The binder, an antibody Fv, covers a surface of a PadR family transcriptional regulator from Hydrogenedentes bacterium that spans the end of one helix, the following loop, neighbouring strands and a second helix. All structures and outcomes here are computed, not measured.

Target: MNDPDTFNIDNWSTQLRKGLVEFCILNMLSQQELYGYDLVKRLTAQPGLAIADGSVYPLLSRMRKVGLVVTRLEESPNGPARKYYALTPEGRRCWAMMNAHWDELARGIESLRGNGTQPGAGP

Starting design: VH: QVQLVESGGGVVQPGRSLRLSCAASGFTISDYSMHWVRQAPGKGLEWVAVIWYIGDRKYYADSVKGRFTISRDNSKNTLYLQMNSLRAEDTAVYYCAREARLSYYNYLGLDIWGQGTMVTVSS VL: DIQMTQSPSTLSASVGDRVTITCRASQSIYYLLAWYQQKPGKAPKLLIYKASTLQSGVPLRFSGSGSGTEFTLTISSLQPDDFATYYCQQLVLEYTFGQGTKVEIK

The two are predicted to dock like this:
Amino acid sequence: MNDPDTFNIDNWSTQLRKGLVEFCILNMLSQQELYGYDLVKRLTAQPGLAIADGSVYPLLSRMRKVGLVVTRLEESPNGPARKYYALTPEGRRCWAMMNAHWDELARGIESLRGNGTQPGAGP
Amino acid sequence: QVQLVESGGGVVQPGRSLRLSCAASGFTISDYSMHWVRQAPGKGLEWVAVIWYIGDRKYYADSVKGRFTISRDNSKNTLYLQMNSLRAEDTAVYYCAREARLSYYNYLGLDIWGQGTMVTVSS
Amino acid sequence: DIQMTQSPSTLSASVGDRVTITCRASQSIYYLLAWYQQKPGKAPKLLIYKASTLQSGVPLRFSGSGSGTEFTLTISSLQPDDFATYYCQQLVLEYTFGQGTKVEIK
Repeated sequence: MNDPDTFNIDNWSTQLRKGLVEFCILNMLSQQELYGYDLVKRLTAQPGLAIADGSVYPLLSRMRKVGLVVTRLEESPNGPARKYYALTPEGRRCWAMMNAHWDELARGIESLRGNGTQPGAGP
Repeated sequence: QVQLVESGGGVVQPGRSLRLSCAASGFTISDYSMHWVRQAPGKGLEWVAVIWYIGDRKYYADSVKGRFTISRDNSKNTLYLQMNSLRAEDTAVYYCAREARLSYYNYLGLDIWGQGTMVTVSS
Repeated sequence: DIQMTQSPSTLSASVGDRVTITCRASQSIYYLLAWYQQKPGKAPKLLIYKASTLQSGVPLRFSGSGSGTEFTLTISSLQPDDFATYYCQQLVLEYTFGQGTKVEIK
């Protein structure tokens, strides 16, 4: 039962994770193609992120539709073809911008979490 | 033996057009991102354009956008640069170059270069 | 776009010297940086990719280091064949080159 006067760590964590899955995908693809199964498996196995398998494929489909990623089929000698994801140059622009914003955000948050960081000591 | 050979350079008047060719041998051009890089006499290297290894995606430096078109003919294993509305500042040696790939890793620099073809734009 | 700034523009050195060339990016490019060597009248030659990985056939006296915005190319003991111009290139956006560093005989 959710008591409005009681802190709920799961709700806070859910709000914190909104928007981060796309950012993680961009970072995983920044220098290599990844087989879609391996991408989803590695992403959902990350401790602390609690990402469900079912939430990743719809996001990949949306990222492909808007031109951030493309797919390439690679034939397998004795199995079904594998779908590899690659970050487009447009996706790399988003990746670079998101990381710059993340770095600024993380620096600001860490300054407020710090030990009363003196002027000129941080980020 | 992997090789790139440029051709089609020459002396032209401002406002005119030229088409450069780059014949590839020892590898399949469609498997790689292919680049044009130029170097004005006595100056440094300037990236011009890329045709990406997946699909028809093409990207240009701001200095040439709208005037130059990169393309390839996979049946001839040949890269092209169509240069329209030429200006004096386009005077340079033009190199074609292959972007290296290793397994599924990309963005590994330009590992194979042609010897270049000179373009001179003067009145 | 991402600006790449090399220093110095010109460097005089003797055979056997340790040479260090610096490349700075206007924003983080992580480790997506390549180094090239160019001799007069010739095409550039790839030396290093991913900031620190030597291209096949490149002498071990060449090394690269750095990540983020600051990178170095080091030649541990300069040889006669190493007198050339060196360029860095970022491979994140628009594939920008640095302006070059000419290494000359002192």

Numbering is sequential along each chain. Binder residues carry VH or VL, and unprefixed residues belong to the target.

## Mutant 1

VH W52E/VL Y30R edits the starting design. VH W52 lies against V70, A86, L87, T88 and P89, while VL Y30 contacts W95 and hydrogen-bonds to N99. The pair gives a predicted gain and becomes the current lead. VH E52 only grazes P89, and VL R30 runs along W95, A96 and N99. Elsewhere, VH R57 reaches V70, VH Y107 and VL Y31 reach S30, and the VL E94 salt bridge to R93 disappears. Arginine may suit a helix carrying the acidic D103, but neither edit is isolated.

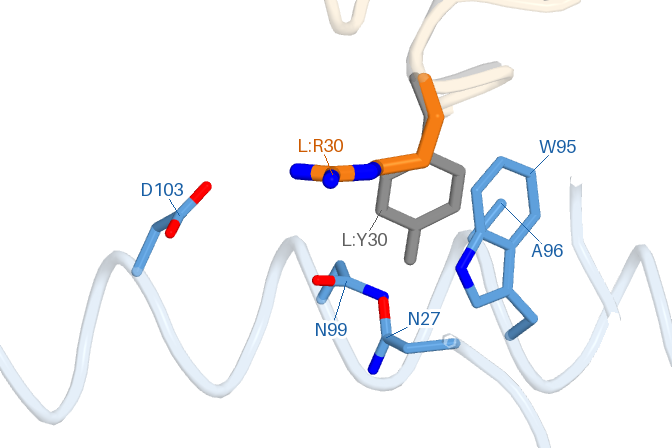
VL Y30R near W95, A96, N99 and D103, with the old binder overlaid on the new pose (old side chain gray, new orange, target residues blue). Throughout, dashed lines are the polar contacts of just the one model drawn; the text follows the consensus of the predictions, so the two can differ.

## Mutant 2

In VH Y53F/VH Y59Q/VL S28Y, the outgoing VH Y53 hydrogen-bonds to E33 and contacts R72, VH Y59 rests against P89, and VL S28 brushes A96 and A100. The mutant scores far below the current lead and cannot be placed reliably. Phenylalanine lacks the hydroxyl that bonds to E33, one possible cause among three edits.

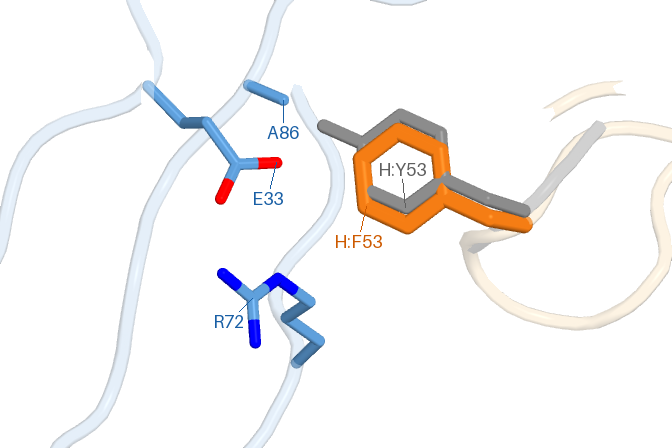
VH Y53F beside E33, R72 and A86.

## Mutant 3

VH G55E adds a side chain at a CDR-H2 position with no consistent target contact. The result is a predicted tie, and the lead is kept. The glutamate just skims R64, V70 and T71, probably too peripherally to matter.

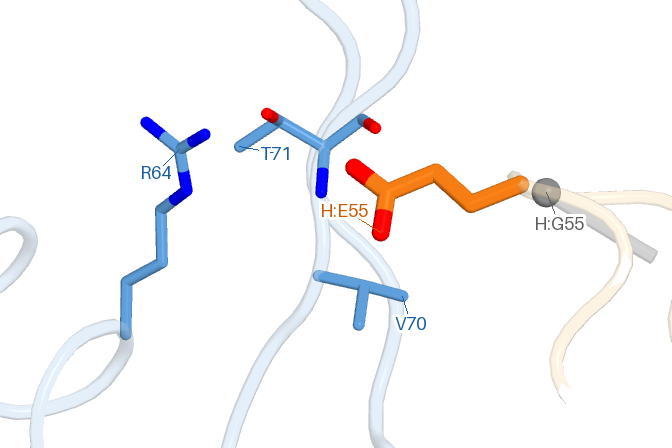
VH G55E near R64, V70 and T71.

## Mutant 4

VH Y59F/VH Y104S/VL Y95L replaces three tyrosines. VH Y59 contacts P89, VH Y104 lies across E33, E74 and Y84 and hydrogen-bonds to E74, and VL Y95 hydrogen-bonds to R92. This mutant underperforms the lead in silico. VH F59 retains P89, but VL L95 disengages. VH S104 keeps the backbone bond to E33 and bonds to Q32, yet loses E74 and Y84. Several VH and VL contacts with Q31 also go. The missing ring contacts plausibly contribute.

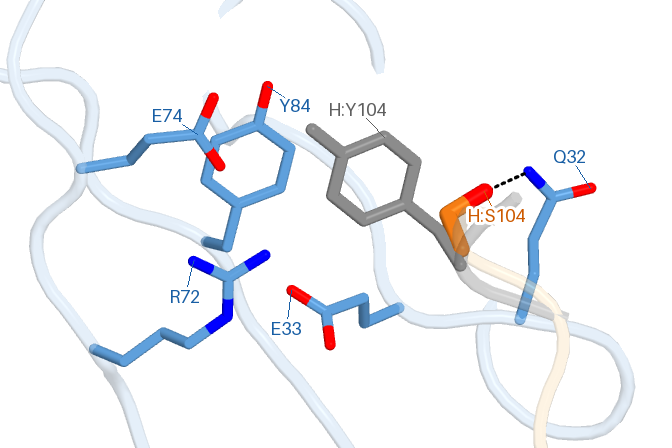
VH Y104S among Q32, E33, R72, E74 and Y84.

## Mutant 5

VH N106L alters a CDR-H3 residue whose only contact is a backbone-to-backbone hydrogen bond with Q31. It scores above the current lead and replaces it. Leucine preserves that bond and adds packing against Q32 and E33. The improvement probably comes from covering the aliphatic stems of these polar side chains.

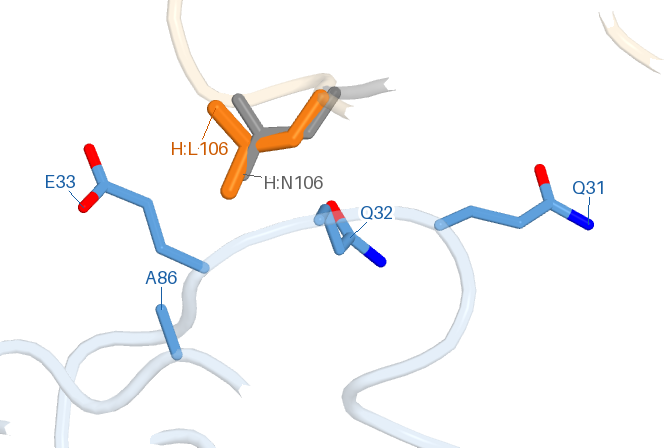
VH N106L beside Q31, Q32, E33 and A86.

## Mutant 6

VL Y31F/VL L93W/VL Y95W comes next. VL Y31 hydrogen-bonds to S30 and contacts Q31 and the target's W95, VL L93 touches P89, and VL Y95 hydrogen-bonds to R92. A predicted gain follows, and all three edits are carried forward. VL F31 keeps the packing without the hydrogen bond, VL W93 spans P89, E90 and R93, and VL W95 settles against P89. VH I54 also reaches T71. Aromatic rings stack well on proline, which may outweigh the two lost bonds, although the edits' shares are unresolved.

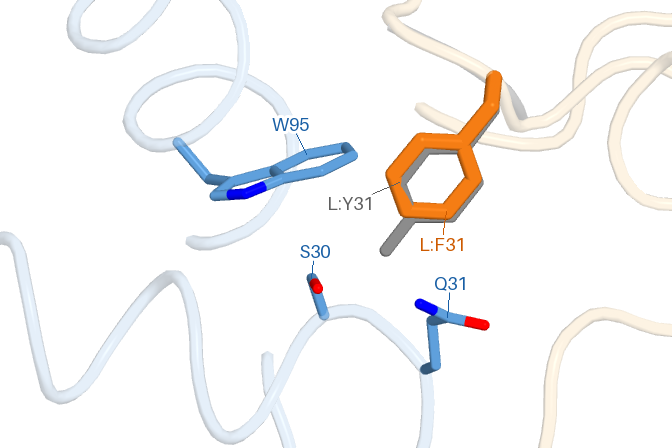
VL Y31F beside target residues S30, Q31 and W95.

## Mutant 7

VH Y53D/VH L106Y changes two neighbours of E33: VH Y53 hydrogen-bonds to it, and VH L106 lies against it and Q32. The predicted loss is large. VH D53 makes no lasting contact, while VH Y106 keeps the Q31 backbone bond and hydrogen-bonds to E33. That new bond evidently does not compensate, perhaps because aspartate both removes a ring and brings negative charge near E33.

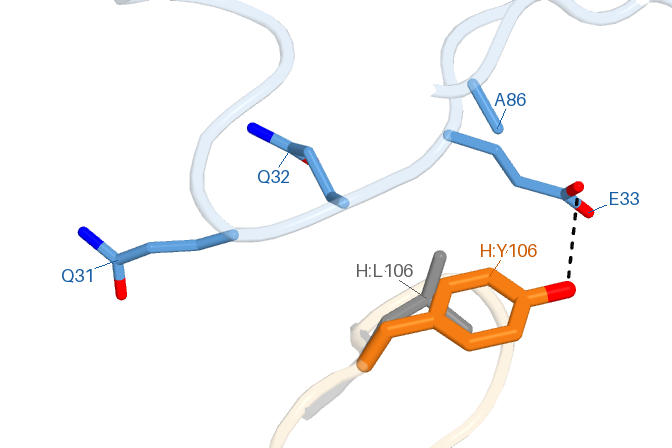
VH L106Y beside Q31, Q32, E33 and A86.

## Mutant 8

VL W93E replaces the tryptophan covering P89, E90 and R93. The mutant scores level with the lead, which stays. Glutamate still touches P89 and forms a salt bridge with R93, but sits near the like-charged E90. These effects may cancel, and the tie suggests tryptophan is dispensable here.

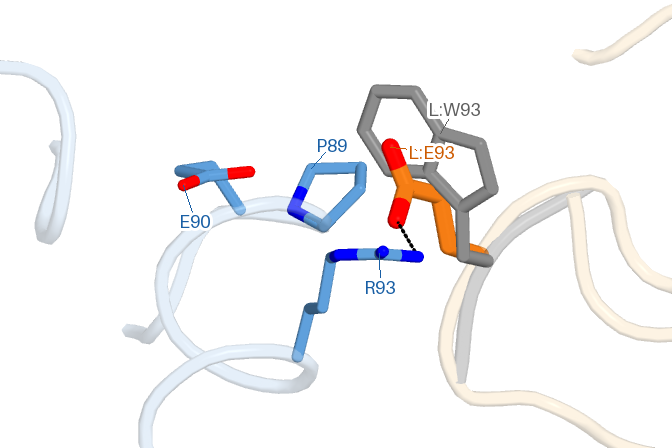
VL W93E facing P89, E90 and R93.

## Mutant 9

VH Y59G/VL R30Y removes the ring against P89 and restores the original tyrosine in CDR-L1. In the current lead, VL R30 contacts W95, A96 and N99 and forms a salt bridge with D103. The mutant falls far below the lead in silico. VH G59 no longer engages the target, and VL Y30 retains only W95 and N99. Either the lost proline contact or the lost charge pair could be responsible.

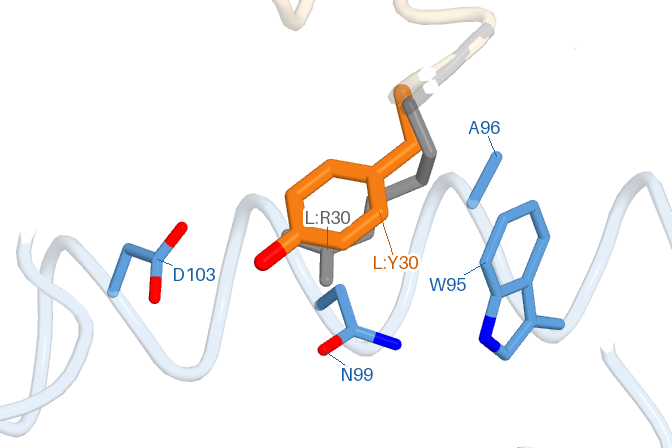
VL R30Y along target residues W95, A96, N99 and D103.

## Mutant 10

VL F31M exchanges the ring lying against Q31 and the target's W95 for a flexible chain. No change is predicted, so phenylalanine remains. Methionine keeps the W95 contact but not Q31, and VH Y104 gains a hydrogen bond to Y84. Hydrophobic contact with W95 may be sufficient here.

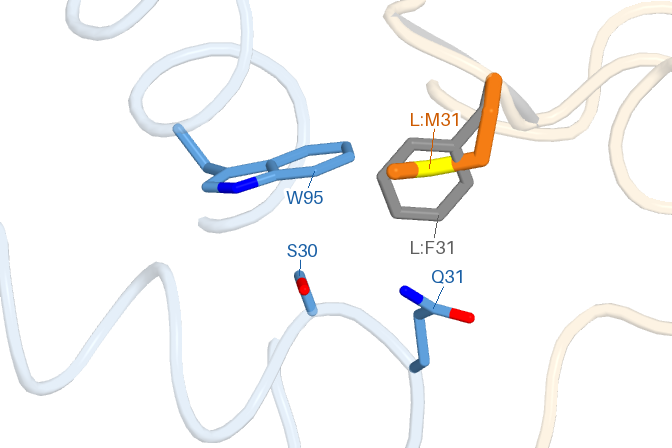
VL F31M beside target residues S30, Q31 and W95.

## Mutant 11

VH E52W/VH Y105A reverts a glutamate that lightly contacts P89 and R92 and truncates a tyrosine resting against Q32. The pair scores below the lead. VH W52 regains V70, L87, T88 and P89, whereas VH A105 only brushes Q31 and Q32, and VH I54 loses T71. Uncovering Q32 may be the cost, or the tryptophan may fit poorly despite its many contacts.

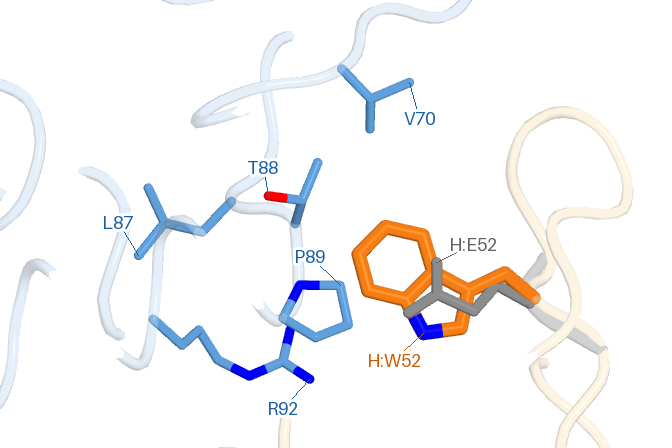
VH E52W near V70, L87, T88, P89 and R92.

## Mutant 12

VL W95D swaps the tryptophan against P89 for a short acid. This single edit brings a large predicted loss, leaving no dependable model of the complex. Since tyrosine and tryptophan both serve here in leads, the position probably needs a large ring, and a carboxylate may be hard to bury beside proline.

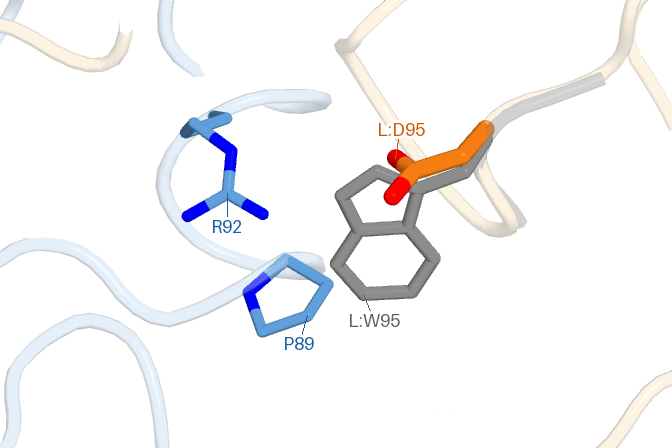
VL W95D near P89 and R92, with the mutant overlaid on the earlier design's pose.

## Mutant 13

VH R101L/VH Y105I alters CDR-H3, where VH R101 forms a salt bridge with E33, close to the like-charged R72, and VH Y105 contacts Q32. The mutant underperforms in silico. VH L101 loses touch with the target, VH I105 makes only glancing contact with Q31 and Q32, and VH I54 loses T71. Any relief of repulsion from R72 seems too small to offset these losses.

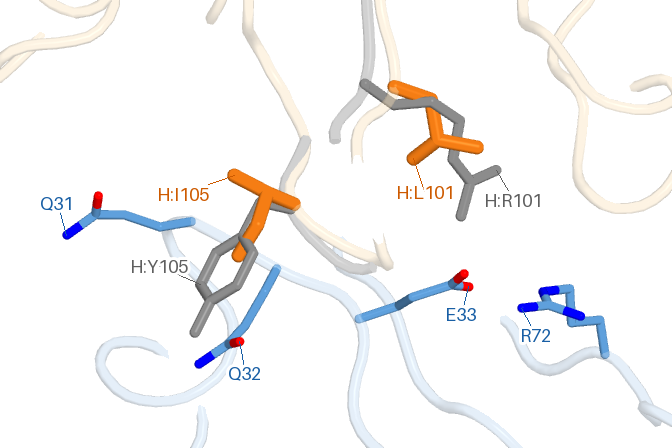
VH R101L/VH Y105I around Q31, Q32, E33 and R72.

## Mutant 14

VL R30K/VL F31T changes the arginine paired with D103 and the phenylalanine against Q31 and the target's W95. The outcome is a predicted loss. VL K30 retains W95 and N99 but misses A96 and D103, while VL T31 merely grazes Q31. Lysine's shorter reach and threonine's small hydrophobic surface could each contribute.

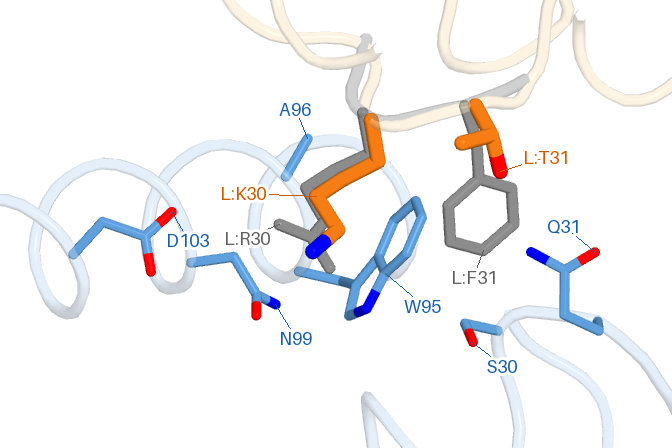
VL R30K/VL F31T near target residues S30, Q31, W95, A96, N99 and D103.

## Mutant 15

VH Y53D/VH Y104F removes the tyrosine hydroxyls that bond to E33 and E74, respectively. The mutant scores far below the lead, and its placement is uncertain. Both acids presumably lose a donor. All three mutants altering VH Y53 fare very poorly, which implicates that residue, although it is never edited alone.

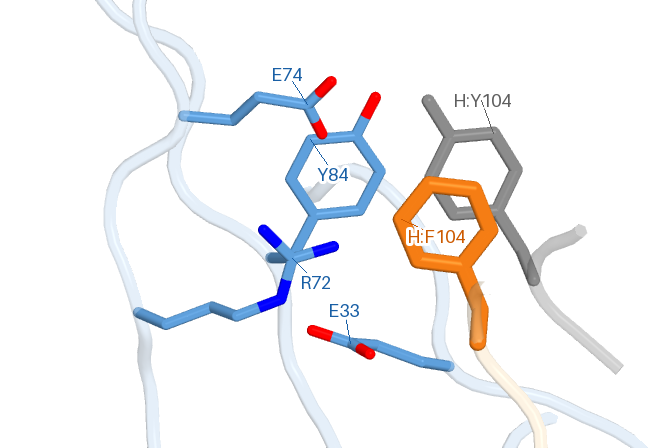
VH Y104F among E33, R72, E74 and Y84.

## Overall best design

Mutant 6 is the best design. It carries VH W52E/VH N106L/VL Y30R/VL Y31F/VL L93W/VL Y95W, scores far above the starting design and has a confidently predicted interface.

Final design: VH: QVQLVESGGGVVQPGRSLRLSCAASGFTISDYSMHWVRQAPGKGLEWVAVIEYIGDRKYYADSVKGRFTISRDNSKNTLYLQMNSLRAEDTAVYYCAREARLSYYLYLGLDIWGQGTMVTVSS VL: DIQMTQSPSTLSASVGDRVTITCRASQSIRFLLAWYQQKPGKAPKLLIYKASTLQSGVPLRFSGSGSGTEFTLTISSLQPDDFATYYCQQLVWEWTFGQGTKVEIK

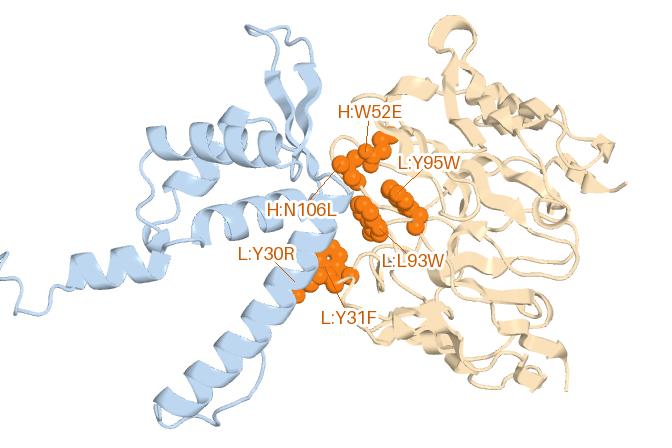
The final complex, with the target pale blue, the binder pale orange and side chains that differ from the start as orange spheres.

## What the predictions favor

Around Q31 to E33, the predictions favor leucine at VH 106 over asparagine, with backbone hydrogen bonds from VH 104 and VH 106 retained. Evidence from combined edits also supports tyrosine donors at VH 53 and VH 104 for E33 and E74, arginine at VH 101 for E33, and a ring at VH 105 against Q32.

At P89, they favor a large aromatic at VL 95 and, less certainly, at VH 59. Further along that helix, the preferred residues are arginine at VL 30, reaching D103, and phenylalanine or methionine at VL 31, against the target's W95. VH 55 and VL 93 accept glutamate without benefit, and the best design does without tryptophan at VH 52.

The clearest edit to avoid is aspartate at VL 95. Replacing VH Y53, shrinking the rings at VH 59, VH 104 or VH 105, and removing either interface arginine at VH 101 or VL 30 also accompany predicted losses.